The target was a TerB family tellurite resistance protein from Cytophagia, possibly a single domain of it.

Target sequence: MNTDPNLYIGLGSAVYALVKADGHLQSVESLRARMVLIEQPHGDLAMQSFILREHYDTAPEEAYTFALRCFVTNRKALSKNLKRNFVALMQRVAESDQQVSGKEVEFIERFRRDIQQL

Starting minibinder sequence: NNLKELLKFVKEKIKNIESNLKTLLKSTKKLKKKGEDKEMVRIYKLIIKGLRKLLRKIFKLFAKYDEELEEMFEEFLEEEAEDEAEEEEDEED

Structure prediction before any mutation:
Amino acid sequence: MNTDPNLYIGLGSAVYALVKADGHLQSVESLRARMVLIEQPHGDLAMQSFILREHYDTAPEEAYTFALRCFVTNRKALSKNLKRNFVALMQRVAESDQQVSGKEVEFIERFRRDIQQL
Amino acid sequence: NNLKELLKFVKEKIKNIESNLKTLLKSTKKLKKKGEDKEMVRIYKLIIKGLRKLLRKIFKLFAKYDEELEEMFEEFLEEEAEDEAEEEEDEED
Repeated sequence: MNTDPNLYIGLGSAVYALVKADGHLQSVESLRARMVLIEQPHGDLAMQSFILREHYDTAPEEAYTFALRCFVTNRKALSKNLKRNFVALMQRVAESDQQVSGKEVEFIERFRRDIQQL
Repeated sequence: NNLKELLKFVKEKIKNIESNLKTLLKSTKKLKKKGEDKEMVRIYKLIIKGLRKLLRKIFKLFAKYDEELEEMFEEFLEEEAEDEAEEEEDEED
């Protein structure tokens, strides 16, 4: 109940959108993001969602919109604690790079705003 | 000793993946029944394929070393065939 797998499919897609927002996605950035995701409950699902988007070179906005739809569809399971944890996770992924870019900062603030309104 | 522990770990991982797979299959059927969110259904189906592919690789690596894993593999193949038959029956494309 607290760990609805569908939310983690959305999380994986959102993390992909974050790392793709800077432009092309390099192998080391992909690996770092996947290592953060695998630590989560249902990390296998989150990682498969991320890998799927990477495989199809999905546009970041498409992946982000899909993530929000996963959260909306499953909003009853999306507690305030989970919202905070997802934002913190996005921050961890951004910090795994050498420098957090301005685009990543703006993206995470957008994510925080959008997920809090659910 | 080390092999026993590895096989125990592998069995636990398989069970976790199978649990997620079953949940996703249920979620996909629910979404298809409502007739909305075709993109979500499409993505879920692709993730299900990925999970089945992962399970098949794990079984191919380990099943010959453990009778229980061989039984789990046979069950996996039967369930996969049943699920695919249901999916084909429901699809128009």

All structures and effects on binding described here were computed, and none was measured.

In the first round, the predicted outcome of Y44G, set against the starting design, was a large loss. Y44, on the binder's second helix, had hydrogen-bonded to target N6 and packed against N6, I9 and F66. Glycine has no side chain to do either, and the variant could not be placed reliably on the target.

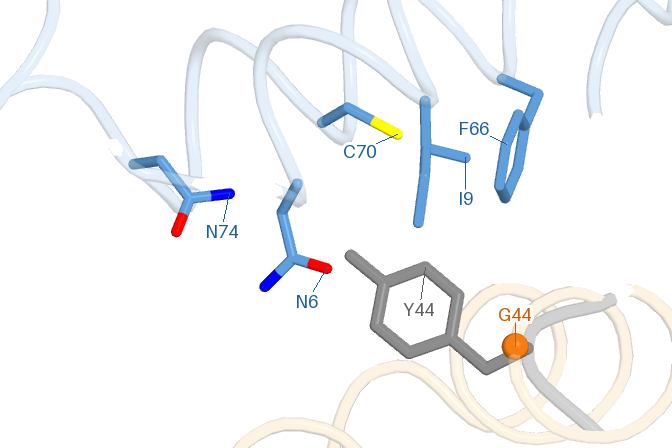
Y44G is shown near target N6, I9 and F66, with the old side chain in gray, the new one in orange and target residues in blue. Here and below, any dashes link polar atoms that lie close in one sampled model; only those that persist from model to model count as bonds in the text.

With Y44M swapped in, the design ended up a far weaker binder in the prediction, again without a trustworthy pose. Methionine offers hydrophobic bulk but hydrogen-bonds poorly, which suggested that bulk could not substitute for the bond to target N6.

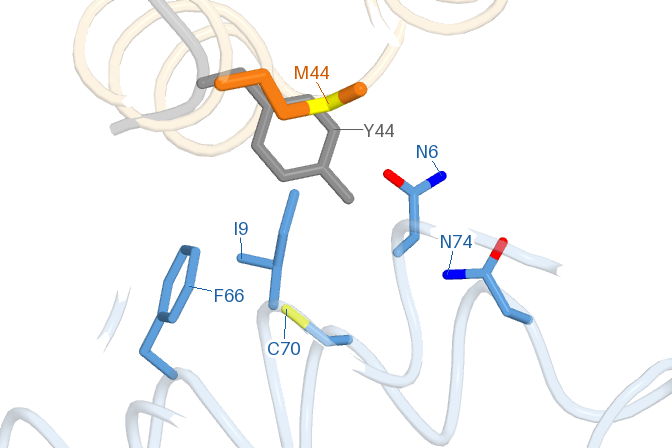
Y44M is shown near target N6, I9 and F66.

With D37W, the binder was expected to bind much less tightly. D37, in the loop between the binder's helices, had formed a salt bridge with target R69. Tryptophan removed the negative charge, plausibly the reason no dependable complex emerged.

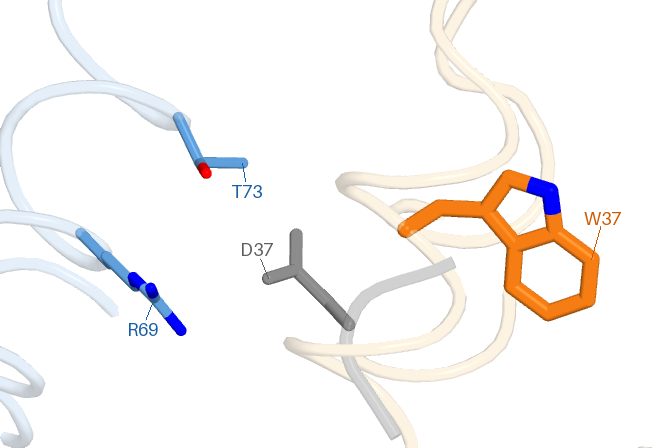
D37W is shown near target R69 and T73.

S27E left the binder about as potent as the running best in the prediction. S27, on the first helix, had hydrogen-bonded to target N6, whereas glutamate found no lasting partner. Binder N20 gained packing on target D44, and binder I43 lost it on target R53. The serine's bond appeared dispensable.

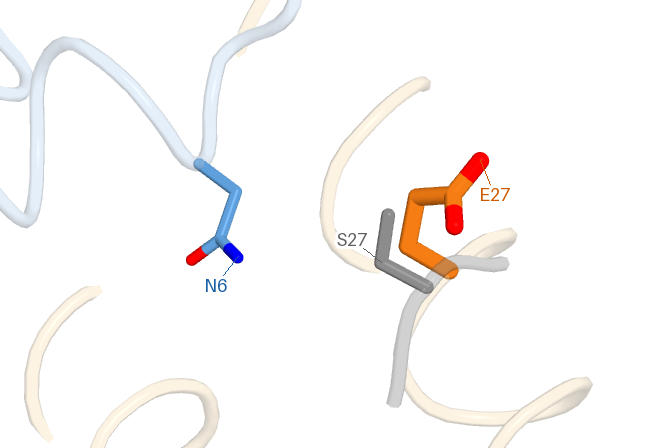
S27E is shown near target N6.

Under R42K, the computed affinity hardly moved. R42, on the binder's second helix, had sat near the similarly charged target R53. Lysine made no persistent contact, and binder N20 gained packing on target H42, with no evident benefit.

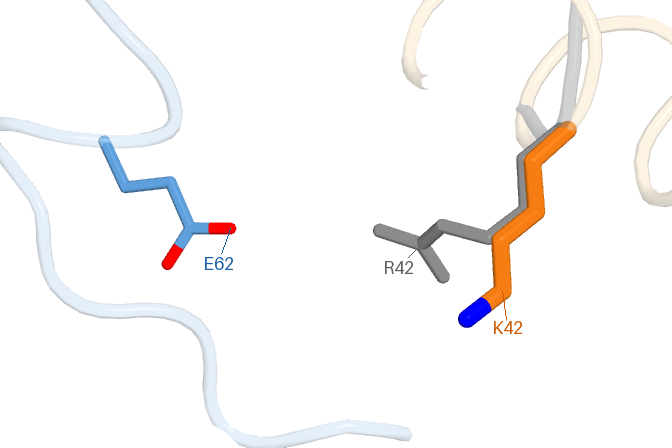
R42K is shown near target E62.

The predicted outcome of M40H was a wash. M40, on the binder's second helix, had packed against target F66, C70 and T73. Histidine kept F66 and C70 and traded T73 for R69, while binder I47 reached target L52. This patch seemed to tolerate a more polar side chain.

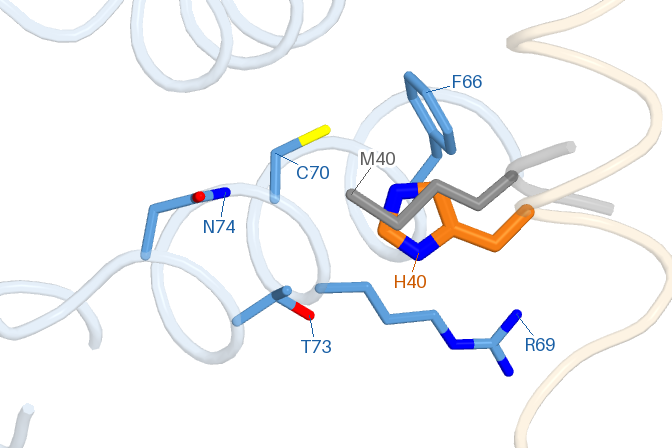
M40H is shown near target F66, R69, C70 and T73.

Swapping in D37R gave a far weaker predicted binder, with no credible pose. A positive charge now stood where aspartate had paired with target R69. Together with D37W, this suggested that the loop position favored a small, acidic side chain.

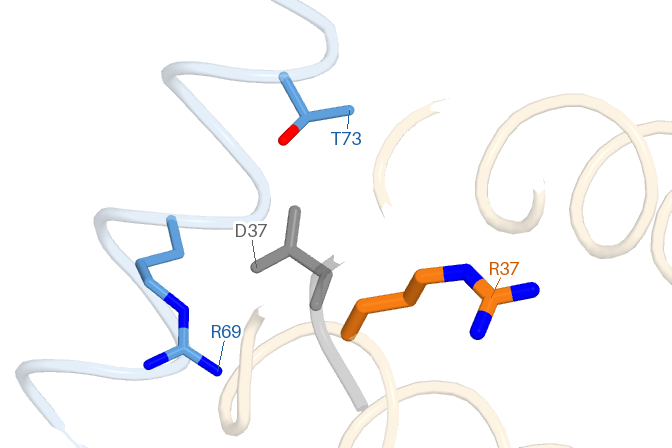
D37R, laid onto the earlier design's pose, is shown near target R69 and T73.

With M40T, the binder was expected to bind about as tightly as the running best. The short threonine retained only target F66, giving up C70 and T73. On the first helix, binder I17 and N20 gained packing on target D44 and H42 respectively, which may have compensated.

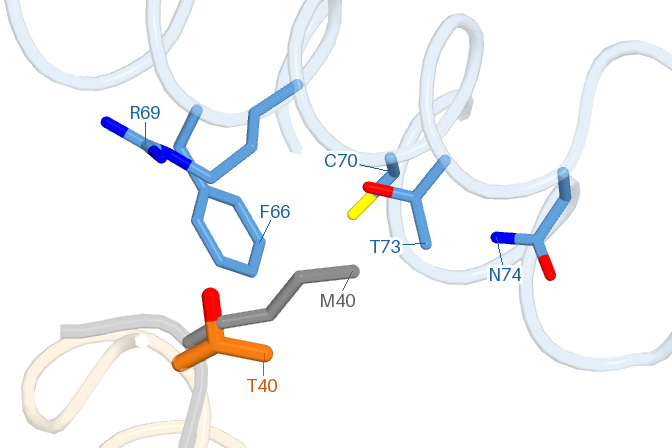
M40T is shown near target F66, C70 and T73.

M40I made the binder less potent in the prediction. Isoleucine packed on target F66 and R69 but lost C70 and T73. Threonine, also branched near the backbone, had given up the same contacts without penalty, so neither branching nor the lost packing alone explained the decline.

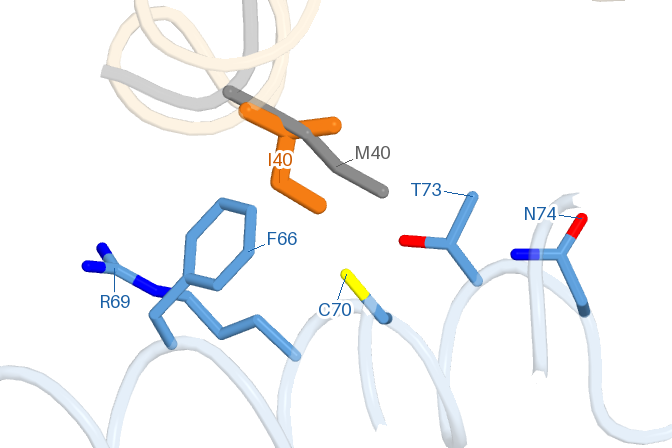
M40I is shown near target F66, R69, C70 and T73.

Under E12K, the modelled affinity stayed about level. Neither glutamate nor lysine at this first-helix position engaged the target consistently, which probably explains why reversing the charge mattered so little.

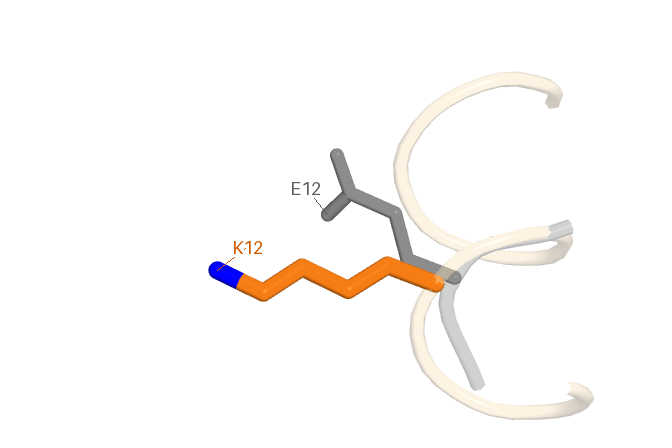
E12K is shown with no target residue close enough to be drawn.

For E39F, the computed outcome was a loss. E39, on the binder's second helix, had lain near the likewise negative target E62. Phenylalanine removed that pairing and packed against target E62 and F66, but a large nonpolar ring may have been a poor neighbor for the carboxylate.

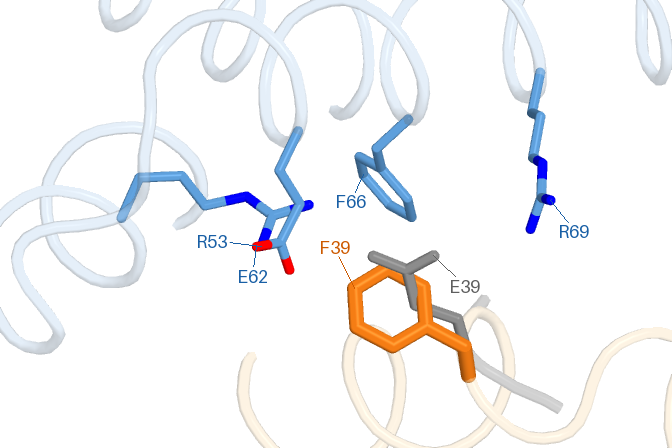
E39F is shown near target E62 and F66.

With E39S swapped in, the design was predicted to bind much like the running best, which was still the starting design. Serine removed the like charge near target E62 and only grazed target R69. The apparent repulsion therefore seemed to cost little, and the phenylalanine's penalty more likely came from its ring.

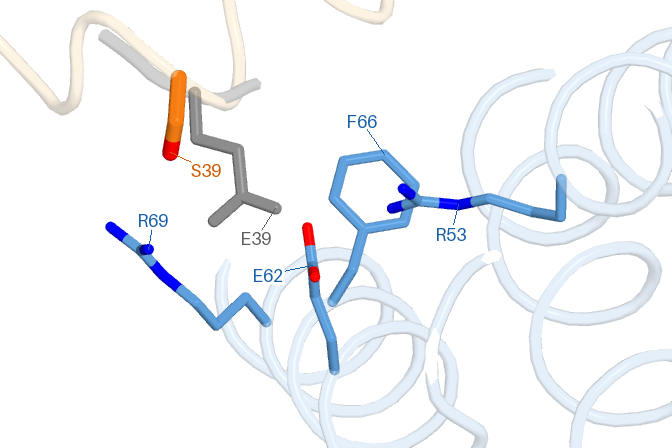
E39S is shown near target E62 and R69.

With G50R, the binder was expected to bind more tightly. G50, on the second helix, had only brushed target Q48. Arginine hydrogen-bonded to Q48 and packed on target L52, its long stem and polar tip apparently suiting this mixed surface. The replacement was carried forward into a new running best.

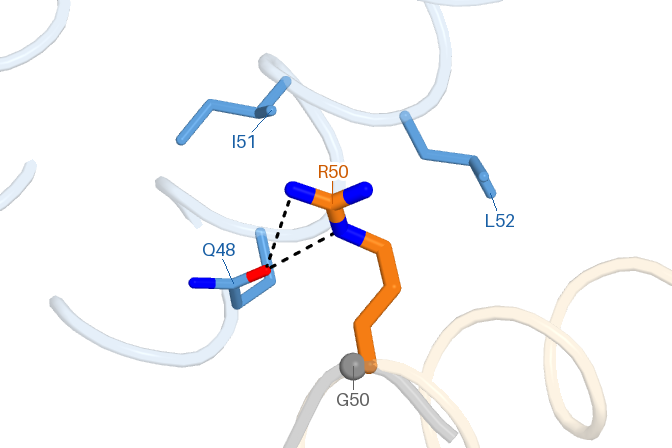
G50R is shown near target Q48, I51 and L52.

Y44N, added to the design carrying R50, rendered the binder more potent in the prediction and was also kept. Asparagine preserved the hydrogen bond to target N6 while shedding the tyrosine's packing on N6, I9 and F66. Binder L24 and S27 gained packing on target P5, and binder E39 on target F66, although binder I43 lost target R53. Since glycine and methionine had both fared badly, albeit without R50, the hydrogen bond probably mattered more than the ring.

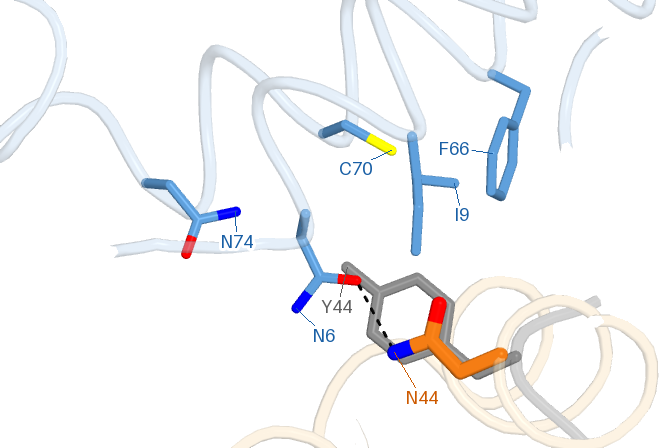
Y44N is shown near target N6, I9 and F66.

Under N20D, the predicted affinity moved upward, and the replacement joined the running best. N20, on the first helix, had hydrogen-bonded to target H42 and D44 and packed against both and L45. Aspartate kept the packing and the bond to H42, but lost the bond to D44 and placed a like charge beside it. Binder I17 gained packing on target D44 and binder M40 on target R69, while binder S27 lost its bond to target N6. A carboxylate may be a better partner for the histidine, but these mixed changes did not clearly account for the gain.

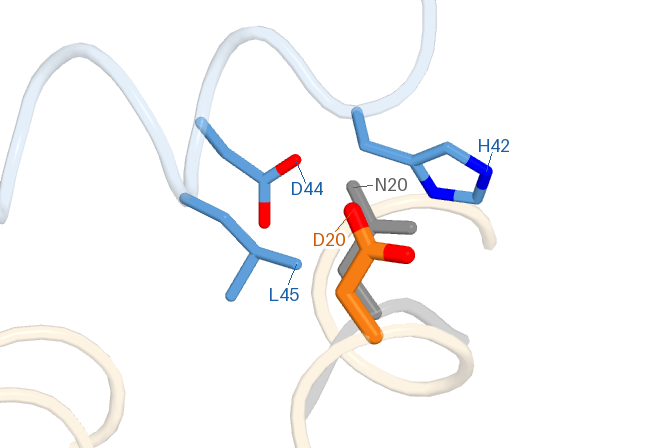
N20D is shown near target H42, D44 and L45.

The modelled outcome of L46E, compared with the running best, was a wash. At this second-helix position, glutamate packed on target L52 as leucine had and added a hydrogen bond to target Y56. Binder T23 gained packing on target T3, but binder R50 lost its bond to target Q48, so the changes may have cancelled.

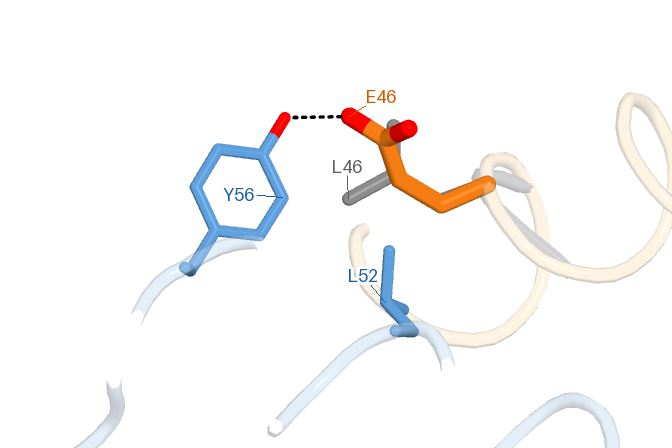
L46E is shown near target L52 and Y56.

Swapping in T23E left the predicted binding much as it was. T23, on the first helix, had packed on target P5, whereas glutamate only skimmed target T3, P5 and H42. Hydrogen bonds from binder S27 to target N6 and from binder D37 to target T73 appeared, perhaps offsetting the looser fit.

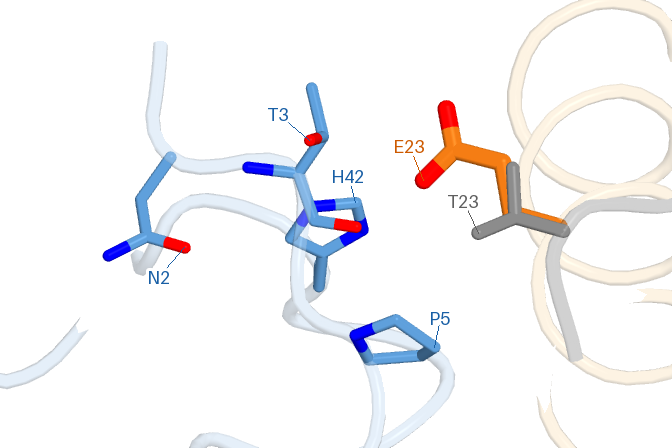
T23E is shown near target T3, P5 and H42.

With L24F, the binder was expected to bind less tightly. L24, on the first helix, had packed on target P5 and I9. Phenylalanine kept I9 but left P5 for N6 and L45. Binder S27 regained its bond to target N6, and binder I47 and L51 reached target L52 and L45 respectively, but binder E39 lost target F66 and binder M40 lost target N6. The larger ring may have shifted the helices into a poorer overall fit.

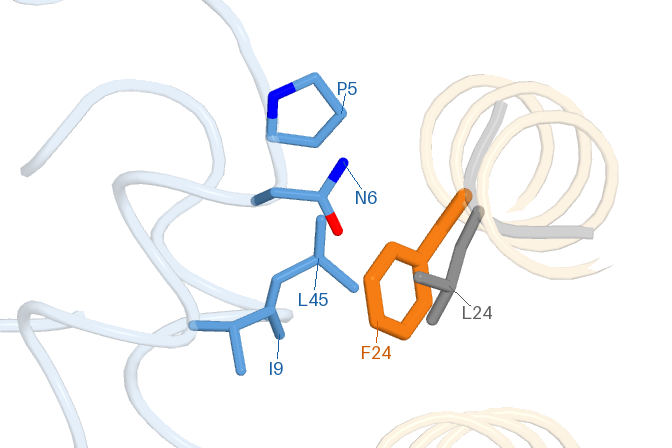
L24F is shown near target P5, N6, I9 and L45.

The best design overall carried G50R, Y44N and N20D, and was predicted to bind far better than the starting design, with a confidently modelled interface.

Final sequence: NNLKELLKFVKEKIKNIESDLKTLLKSTKKLKKKGEDKEMVRINKLIIKRLRKLLRKIFKLFAKYDEELEEMFEEFLEEEAEDEAEEEEDEED

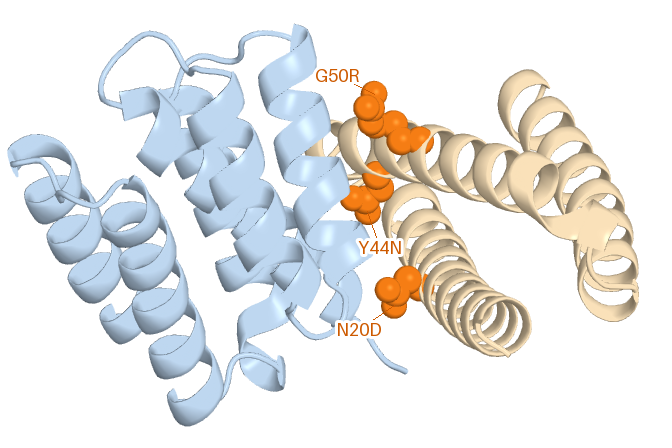
The whole final complex is shown with the target in pale blue, the binder in pale orange and the side chains that differ from the start as orange spheres.

Against this target, the predictions favored well-placed polar side chains around a hydrophobic core. These were an asparagine at binder position 44 bonding to target N6, an arginine at 50 reaching target Q48 and L52, and an aspartate at 20 bonding to target H42. They also favored keeping binder D37, although its initial salt bridge with target R69 was not evident in the final complex. The core consisted of binder L24 on target P5 and I9, binder M40 on the patch around target F66, and the untested binder I43 and I47 on target L52, F66, I9 and S49. Binder positions 12, 23, 27, 42 and 46 tolerated the replacements tried, as did 39 with serine and 40 with histidine or threonine. The predictions argued against glycine or methionine at 44, tryptophan or arginine at 37, isoleucine at 40, and phenylalanine at 24 or 39, where added packing came with weaker computed binding.